Side-chain replacements in an antibody Fv directed at VapC

The target is the tRNA(fMet)-specific endonuclease VapC from an unclassified Candidatus Hydrogenedentes bacterium. The site spans several helices and adjoining loops, mixing hydrophobic and charged residues. All structures and binding effects described here are predicted by computation, not measured in a laboratory.

Target sequence: MKAIDTNVLVRFLVCDDADMTERARCLFEQARDKSEPLLIPTLVLLETLWVLRSSYAFSRDTIIESVKQLLVLPSVTFESYGLVRAFIHEATSASTDLADIIIGLQAKTAGAETTMTFDSKAAKSVLFTMMPL

Starting design: VH: EVQLQQSGAELVRPGASVKLSCTTSGFSVKYLFIHWVKQRPEQGLEWIGRLNPSSGKTKYDPKFQGKATITVDTSSNTAYLHLSSLTSEDTAVYYCDGQIGNLPIHYWGPGTSVTVSS VL: DIVMTQSPSSLTVTTGEKVTMTCKSSQSLLSSSFGDNQLTWYQQKPGQSPKLLIYWASVRKSGVPDRFTGSGSGTDFTLSISGVQAEDLAVYYCQNDDNERWTFGAGTKLELK

Predicted starting complex, target first:
């Protein structure tokens, strides 16, 4: 089983370079044909969310839809499907920053009861707790 | 948010040409597959063709080969559909659609009405 | 060329009923690149542009009510609406959503009462 980095995933999603996009497409096609899905690590997912927003100006809704489509794509697999499903649920029901949702969910998966924050917006999520005065 | 805006209604004579515009806001047109779709009154949807953003290449339905030309101007964030040698059969609403990347993420324009009056 | 055949051409139903409509393609829509059927369902209300409901035959787009269900694979596809509402009055189109070429079905018109 092979993993992909952020650059490969972004080329596949955005199609902004003809040669790299075609090579990424061929990799995904081979993964499907061999029944050997490409692994998307949680860190790659997190970086991809930032790149889509910062470099390509994807809206929140477009980013969420992209992740939903990746979740059901047979050529890929995720480090944690449970985290990605919880991410989609939280991202569609709240206004919490997408990166903070991943951070909070990953901390909970690792056994944390909460994630401490200075950010009052993040603290509105049940995943976070505001730092005491 | 991504929005496509299309140019206003056109009334044209047979044999003339028309150039319809589709301006993207909230996203760069250089990352969109631009599709054009024709719908005659009380009729279904007909695919005209598309422009691939990464290669710049177009593909057309054979019915529109020589009739339609799709272009994009990245500096104005606008895609165009040029229709030549207009006849009454070209009277329709023309939709643009922006597709993001390899995924079925589509944004439809509101359509432009073209009337070819004999 | 792929031909998309929709049936029936129209349906008349009462609100709250279940509606089923079909789409058949002349060739398999299963894509080797994505491993999914490249079949999209649209809703078009009078005077409006098409609205995407279902992609890859069965995946509901965000914001689409869960009463809309797509199913099928290969050449035979179905759109079902459980508990039809007045706002569902529209023409429904299936589409081969192939990057090389799109083909639309002729549509199924949903009428109430």
């Amino acid at each position: 089983m092979k993993a992909i980095d952020t650059n490969v995933l972004v080329r596949f999603l955005v199609c902004d370079d003809a040669d790299m996009t075609e090579r990424a497409r061929c990799l995904f096609e081979q993964a499907r044909d061999k029944s050997e899905p490409l692994l998307i690590p949680t860190l790659v997912l997190l970086e991809t969310l930032w790149v889509l927003r910062s470099s390509y100006a994807f809206s929140r809704d477009t980013i969420i839809e992209s992740v939903k489509q990746l979740l059901v794509l047979p050529s890929v697999t995720f480090e944690s499907y449970g985290l990605v499903r919880a991410f989609i649920h939280e991202a569609t029901s709240a206004s919490t920053d997408l990166a903070d949702i991943i951070i909070g969910l990953q901390a909970k998966t690792a056994g944390a009861e909460t994630t401490m924050t200075f950010d009052s917006k993040a603290a509105k999520s049940v995943l976070f707790t505001m730092m005491p005065l | 948010e991504v929005q496509l805006q299309q140019s206003g209604a056109e009334l044209v004579r047979p044999g003339a040409s028309v150039k319809l515009s589709c301006t993207t806001s909230g996203f760069s047109v250089k990352y969109l597959f631009i599709h054009w779709v024709k719908q005659r009154p009380e009729q279904g949807l007909e695919w005209i063709g598309r422009l691939n953003p990464s290669s710049g290449k177009t593909k057309y339905d054979p019915k529109f080969q020589g009739k339609a030309t799709i272009t994009v101007d990245t500096s104005s964030n606008t895609a165009y559909l040029h229709l030549s040698s207009l006849t009454s059969e070209d009277t329709a609403v023309y939709y643009c659609d922006g597709q993001i990347g390899n995924l079925p993420i589509h944004y439809w324009g509101p359509g432009t009405s073209v009337t070819v009056s004999s | 060329d792929i031909v998309m055949t929709q049936s029936p051409s129209s349906l008349t139903v009462t609100t709250g009923e279940k509606v089923t409509m079909t789409c058949k393609s002349s060739q398999s829509l299963l894509s080797s690149s994505f491993g999914d059927n490249q079949l999209t369902w649209y809703q078009q209300k009078p005077g409006q542009s098409p609205k995407l409901l279902i992609y890859w035959a069965s995946v509901r787009k965000s914001g689409v009510p869960d009463r809309f269900t797509g199913s099928g694979s290969g050449t035979d596809f179905t759109l079902s609406i459980s508990g039809v509402q007045a706002e569902d009055l529209a023409v429904y189109y299936c589409q081969n959503d192939d990057n090389e070429r799109w083909t639309f079905g002729a549509g199924t018109k949903l009428e109430l009462k």

The prefixes H: and L: mark the antibody's heavy and light chains, each numbered sequentially; unprefixed residues belong to the target. Every round is compared with the baseline, the best design up to that point.

Round 1. The replacement is H:serine 55 to asparagine, in CDR-H2, where the serine makes no steady contact. The variant is predicted to bind more tightly and becomes the baseline. H:Asn55 just reaches Ala18, so its extra length may help, although so light a touch explains little.

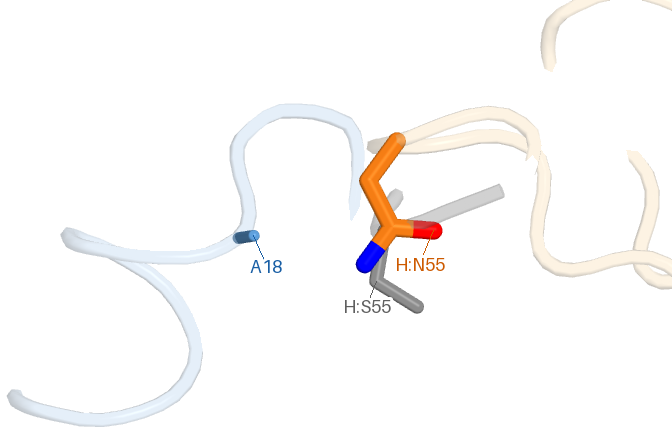
H:serine 55 to asparagine beside Ala18, with the old side chain gray, the new one orange and target residues blue. Each close-up shows one of several predicted models, with close polar atoms joined by dashes; the discussion ignores those that don't recur across predictions.

Round 2. H:serine 54 to alanine alters a residue resting on Ala18, while L:phenylalanine 34 to tyrosine alters a CDR-L1 ring lying against Phe12 and Leu73. This pair is expected to give a stronger binder, and both are kept. H:Ala54 now packs against Asp16, Asp17 and Ala18, L:Tyr34 retains the ring's partners, and H:Phe33 settles against Cys15. A closer fit along this stretch of the target is plausible, but neither replacement is tested alone.

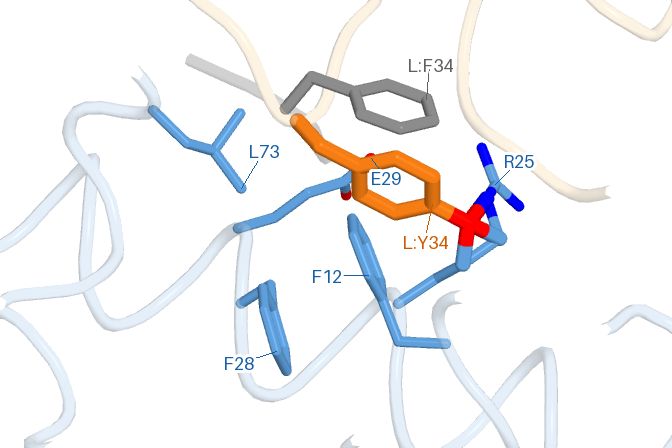
L:phenylalanine 34 to tyrosine, with Phe12, Phe28 and Leu73 among its neighbours.

Round 3. H:leucine 103 to threonine accompanies L:tyrosine 34 to phenylalanine. The leucine, in CDR-H3, sits against Phe12, Leu13, Ser66 and Gln69, and the tyrosine against Phe12 and Leu73. By the model, the variant is far less likely to bind, and the baseline stands. No reliable bound arrangement emerges. Since earlier designs accommodate L:Phe34, suspicion falls on the threonine, probably too short and polar to fill the leucine's place.

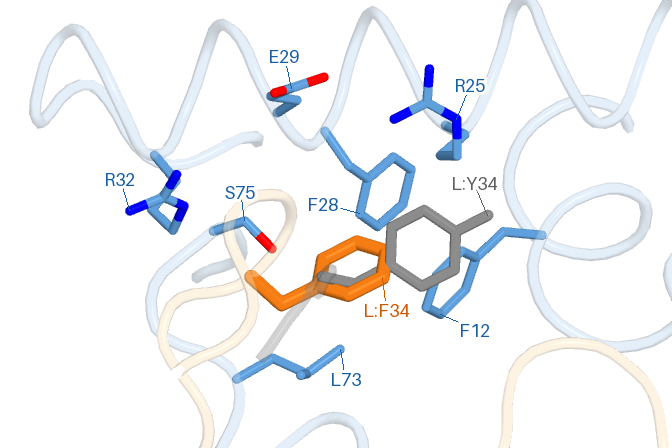
L:tyrosine 34 to phenylalanine amid Phe12, Phe28, Arg32 and Leu73.

Round 4. The replacements are L:glycine 35 to valine and L:glutamate 100 to threonine. The glycine's backbone hydrogen-bonds to Arg32; the glutamate, in CDR-L3, has no steady partner. Together they are predicted to boost binding greatly, and both enter the baseline. L:Val35 packs against Leu73 and Pro74, while L:Thr100 stays out of contact. Elsewhere, L:Asp36 gains a salt bridge with Arg32, H:Asn55 rests on Ala18, and H:Asn102 trades packing against Arg25 for a hydrogen bond. Covering hydrophobic surface with valine is an attractive explanation, though removing the glutamate's charge may also contribute.

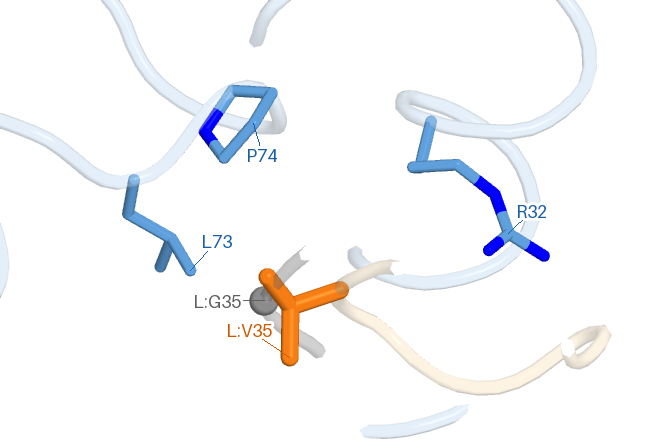
L:glycine 35 to valine near Arg32, Leu73 and Pro74.

Round 5. H:phenylalanine 33 to tyrosine changes a CDR-H1 ring touching Cys15. H:proline 104 to glutamine changes a CDR-H3 residue that both packs against Gln69 and hydrogen-bonds to it through the backbone. Tighter binding is predicted, so the pair is carried forward. H:Tyr33 still meets Cys15, and H:Gln104 keeps the bond but not the packing. H:Asn102 gains a backbone-to-backbone hydrogen bond with Phe12. Removing proline's constraint may let the loop settle better, but the tyrosine's share is unknown.

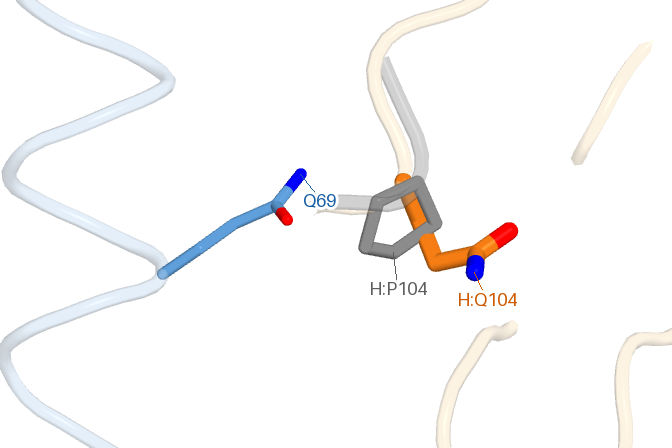
H:proline 104 to glutamine next to Gln69.

Round 6. H:glycine 56 to arginine and H:lysine 57 to glutamate involve CDR-H2 positions without steady contacts. Predicted binding is about the same, and neither is adopted. The new side chains also miss the target, which probably explains why their charges matter little. L:Tyr34 picks up a contact with Arg25, to no evident benefit.

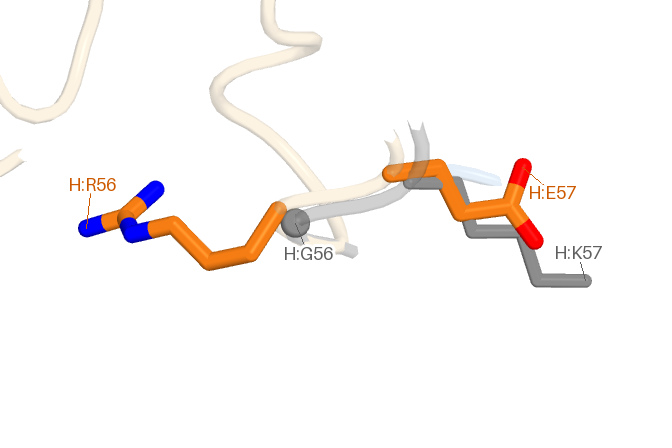
H:glycine 56 to arginine and H:lysine 57 to glutamate, with no target residue close enough to draw.

Round 7. H:lysine 57 to glutamate is paired with L:asparagine 99 to leucine, in CDR-L3; neither original residue engages the target steadily. The variant is expected to be neither stronger nor weaker, leaving the baseline in place. H:Glu57 remains free, L:Tyr34 again meets Arg25, and L:Leu99 only grazes that arginine, presumably burying too little surface to matter.

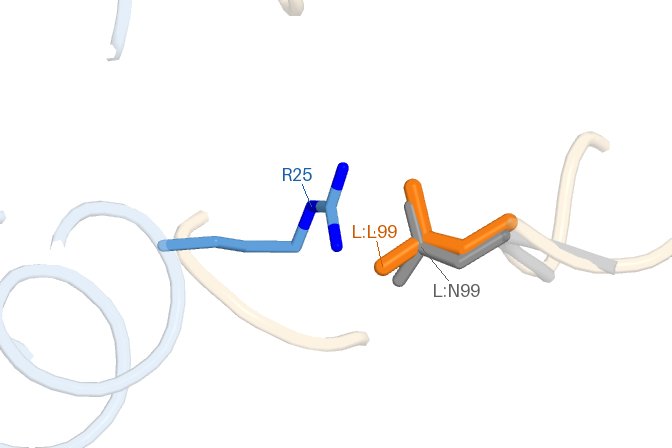
L:asparagine 99 to leucine near Arg25.

Round 8. H:glycine 101 to arginine and H:asparagine 102 to leucine both fall in CDR-H3. The glycine brushes Phe12, Leu13, Val14 and Cys15, while the asparagine packs against Phe12 and hydrogen-bonds to its backbone. The pair is predicted to diminish binding sharply and is discarded. H:Arg101 lies against Cys15 and bonds to its backbone, and H:Leu102 touches Phe12, Cys15 and Arg25. However, the hydrogen bonds to Phe12 vanish, and H:Tyr33, H:Ala54 and H:Leu103 lose Cys15, Asp17 and Phe12, respectively. Added bulk may unseat the loop, and leucine's side chain cannot hydrogen-bond; the two effects are not separated.

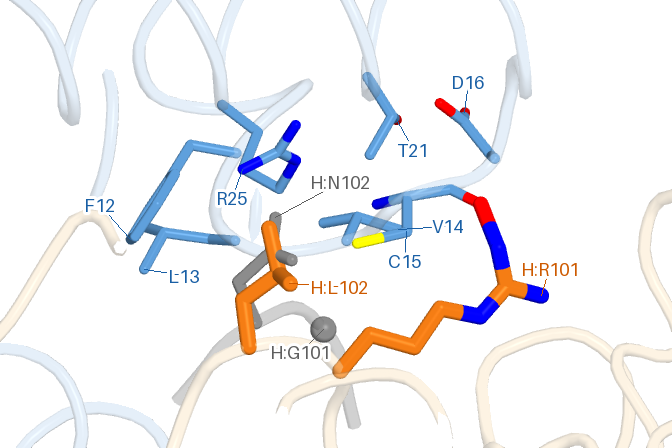
H:glycine 101 to arginine and H:asparagine 102 to leucine, facing Phe12, Cys15 and Arg25.

Round 9. H:lysine 57 to glutamate is now made alone, at a position lacking a steady partner. The model finds binding about equally likely, and the lysine stays. The glutamate makes no lasting contact either, suggesting that this position lies outside the interface.

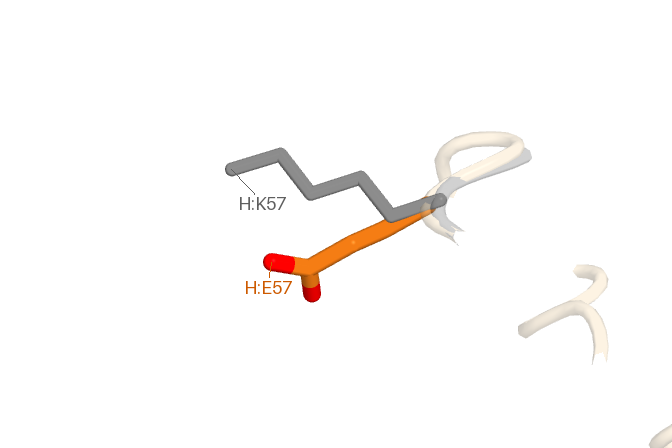
H:lysine 57 to glutamate, with no target residue within drawing range.

Round 10. H:alanine 54 to lysine is combined with L:tryptophan 56 to histidine. The alanine nestles against Asp16, Asp17 and Ala18; the tryptophan, in CDR-L2, covers Gln69, Val72 and Leu73. A much weaker binder is expected, and the baseline is retained. The model cannot place the antibody with confidence. Lysine may be too long for the alanine's niche despite the nearby aspartates, and histidine offers less hydrophobic surface than tryptophan. Either or both could be responsible.

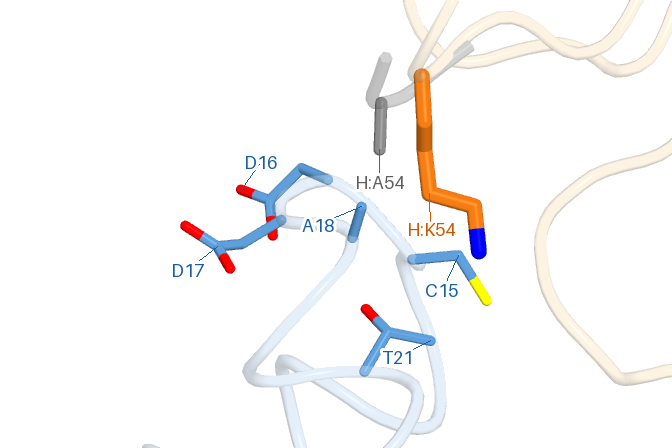
H:alanine 54 to lysine beside Asp16, Asp17 and Ala18.

Round 11. L:serine 32 to glycine and L:lysine 61 to tyrosine affect residues that skim Arg32 and Glu65, respectively. Predicted binding hardly moves, so neither is kept. L:Gly32 grazes Glu29 and L:Tyr61 packs against Glu65, contacts that seem too peripheral to count for much.

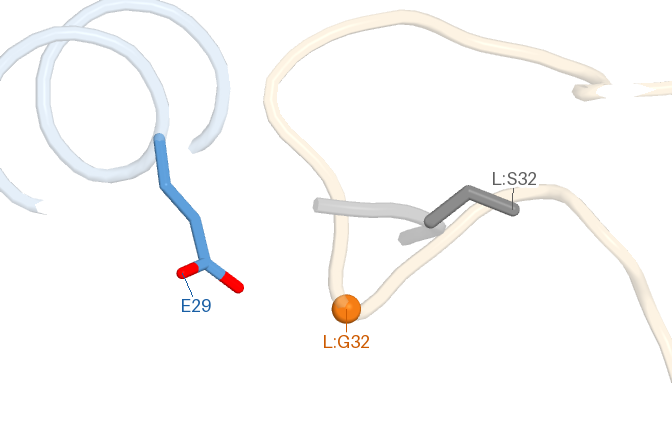
L:serine 32 to glycine near Glu29.

Round 12. The replacements are H:isoleucine 100 to tyrosine, at a residue resting on Phe58, and L:tryptophan 56 to tyrosine, over Gln69, Val72 and Leu73. This design is predicted to bind more weakly and is set aside. Both tyrosines keep the old partners; H:Tyr100 adds Thr62, and L:Tyr56 hydrogen-bonds to Gln69. Further hydrogen bonds join L:Tyr55 to Glu65 and the L:Arg60 backbone to Lys68. These contacts do not explain the decline, though a smaller ring at L:56 would fit both this result and round 10.

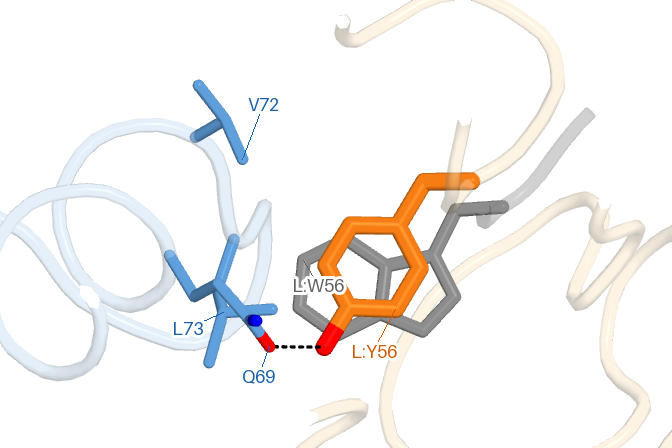
L:tryptophan 56 to tyrosine against Gln69, Val72 and Leu73.

Round 13. L:serine 31 to alanine and L:serine 32 to glycine remove CDR-L1 hydroxyls from residues that only brush Arg32. Binding is expected to be essentially unchanged, and the serines remain. L:Ala31 has no steady contact, while L:Gly32 lightly touches Arg25, Glu29 and Arg32. Neither hydroxyl appears important.

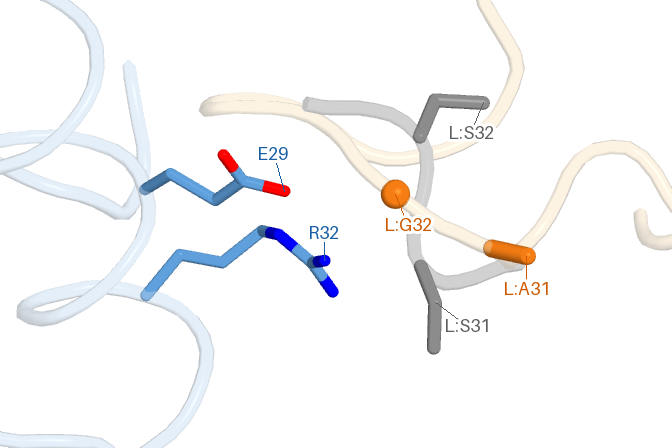
L:serine 31 to alanine and L:serine 32 to glycine, near Glu29 and Arg32.

Round 14. H:glycine 101 to leucine comes with L:aspartate 36 to glutamate. The glycine skims the stretch from Phe12 to Cys15, and the aspartate forms a salt bridge with Arg32. The variant is less likely to bind, by the model, and is not adopted. L:Glu36 preserves the bridge, and H:Leu101 packs against Cys15 and Thr21. Despite some gains elsewhere, H:Asn102 loses its backbone-to-backbone bond with Phe12, H:Leu103 leaves Phe12, and H:Ala54 leaves Asp17. The same losses in round 8 suggest that bulk at H:101 displaces the loop, although neither round isolates it.

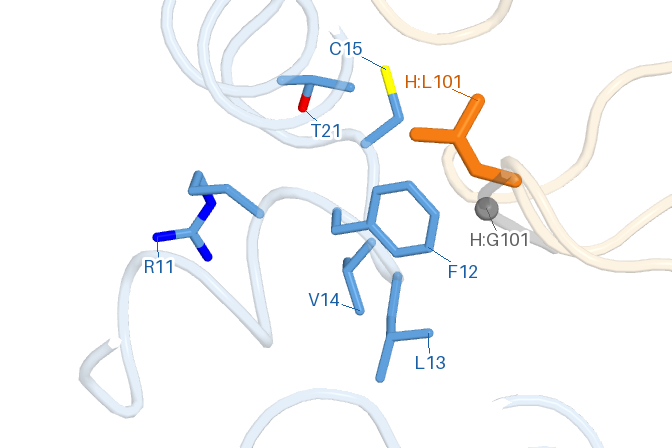
H:glycine 101 to leucine alongside Phe12, Val14, Cys15 and Thr21.

The best design overall is the baseline from round 5, carrying the replacements from rounds 1, 2, 4 and 5. It has a confidently modelled interface and is predicted to bind far more tightly than the start.

Final design: VH: EVQLQQSGAELVRPGASVKLSCTTSGFSVKYLYIHWVKQRPEQGLEWIGRLNPANGKTKYDPKFQGKATITVDTSSNTAYLHLSSLTSEDTAVYYCDGQIGNLQIHYWGPGTSVTVSS VL: DIVMTQSPSSLTVTTGEKVTMTCKSSQSLLSSSYVDNQLTWYQQKPGQSPKLLIYWASVRKSGVPDRFTGSGSGTDFTLSISGVQAEDLAVYYCQNDDNTRWTFGAGTKLELK

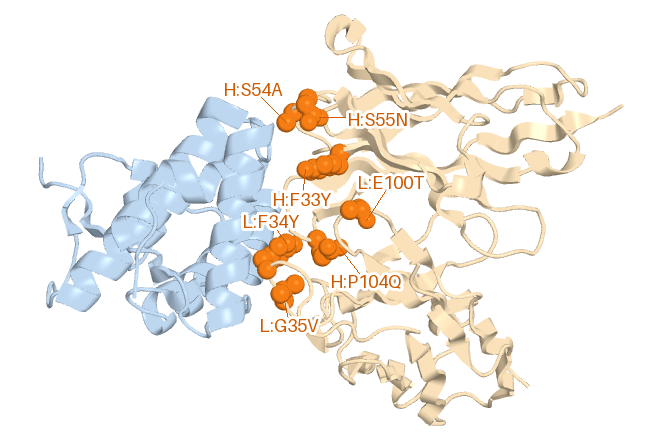
The final complex, with the target pale blue, the binder pale orange and side chains that differ from the start as orange spheres.

For this target, the predictions favor a closely seated CDR-H3: glycine at H:101, asparagine at H:102 bonding to the Phe12 backbone, leucine at H:103 against Phe12 and Leu13, and a backbone bond from H:Gln104 to Gln69. They also favor hydrophobic cover around Leu73, supplied by L:Tyr34, L:Val35 and L:Trp56, with L:Asp36 pairing with Arg32. Small H:Ala54 and neighbouring H:Asn55 suit the Asp16 to Ala18 stretch, while H:Tyr33 covers Cys15 and H:Ile100 meets Phe58. The replacements tried at H:56, H:57, L:31, L:32, L:61 and L:99 make little predicted difference. With the caution that the evidence comes from paired changes, the predictions argue against bulk at H:54 or H:101, loss of the amide at H:102, a short polar residue at H:103, and smaller rings at L:56.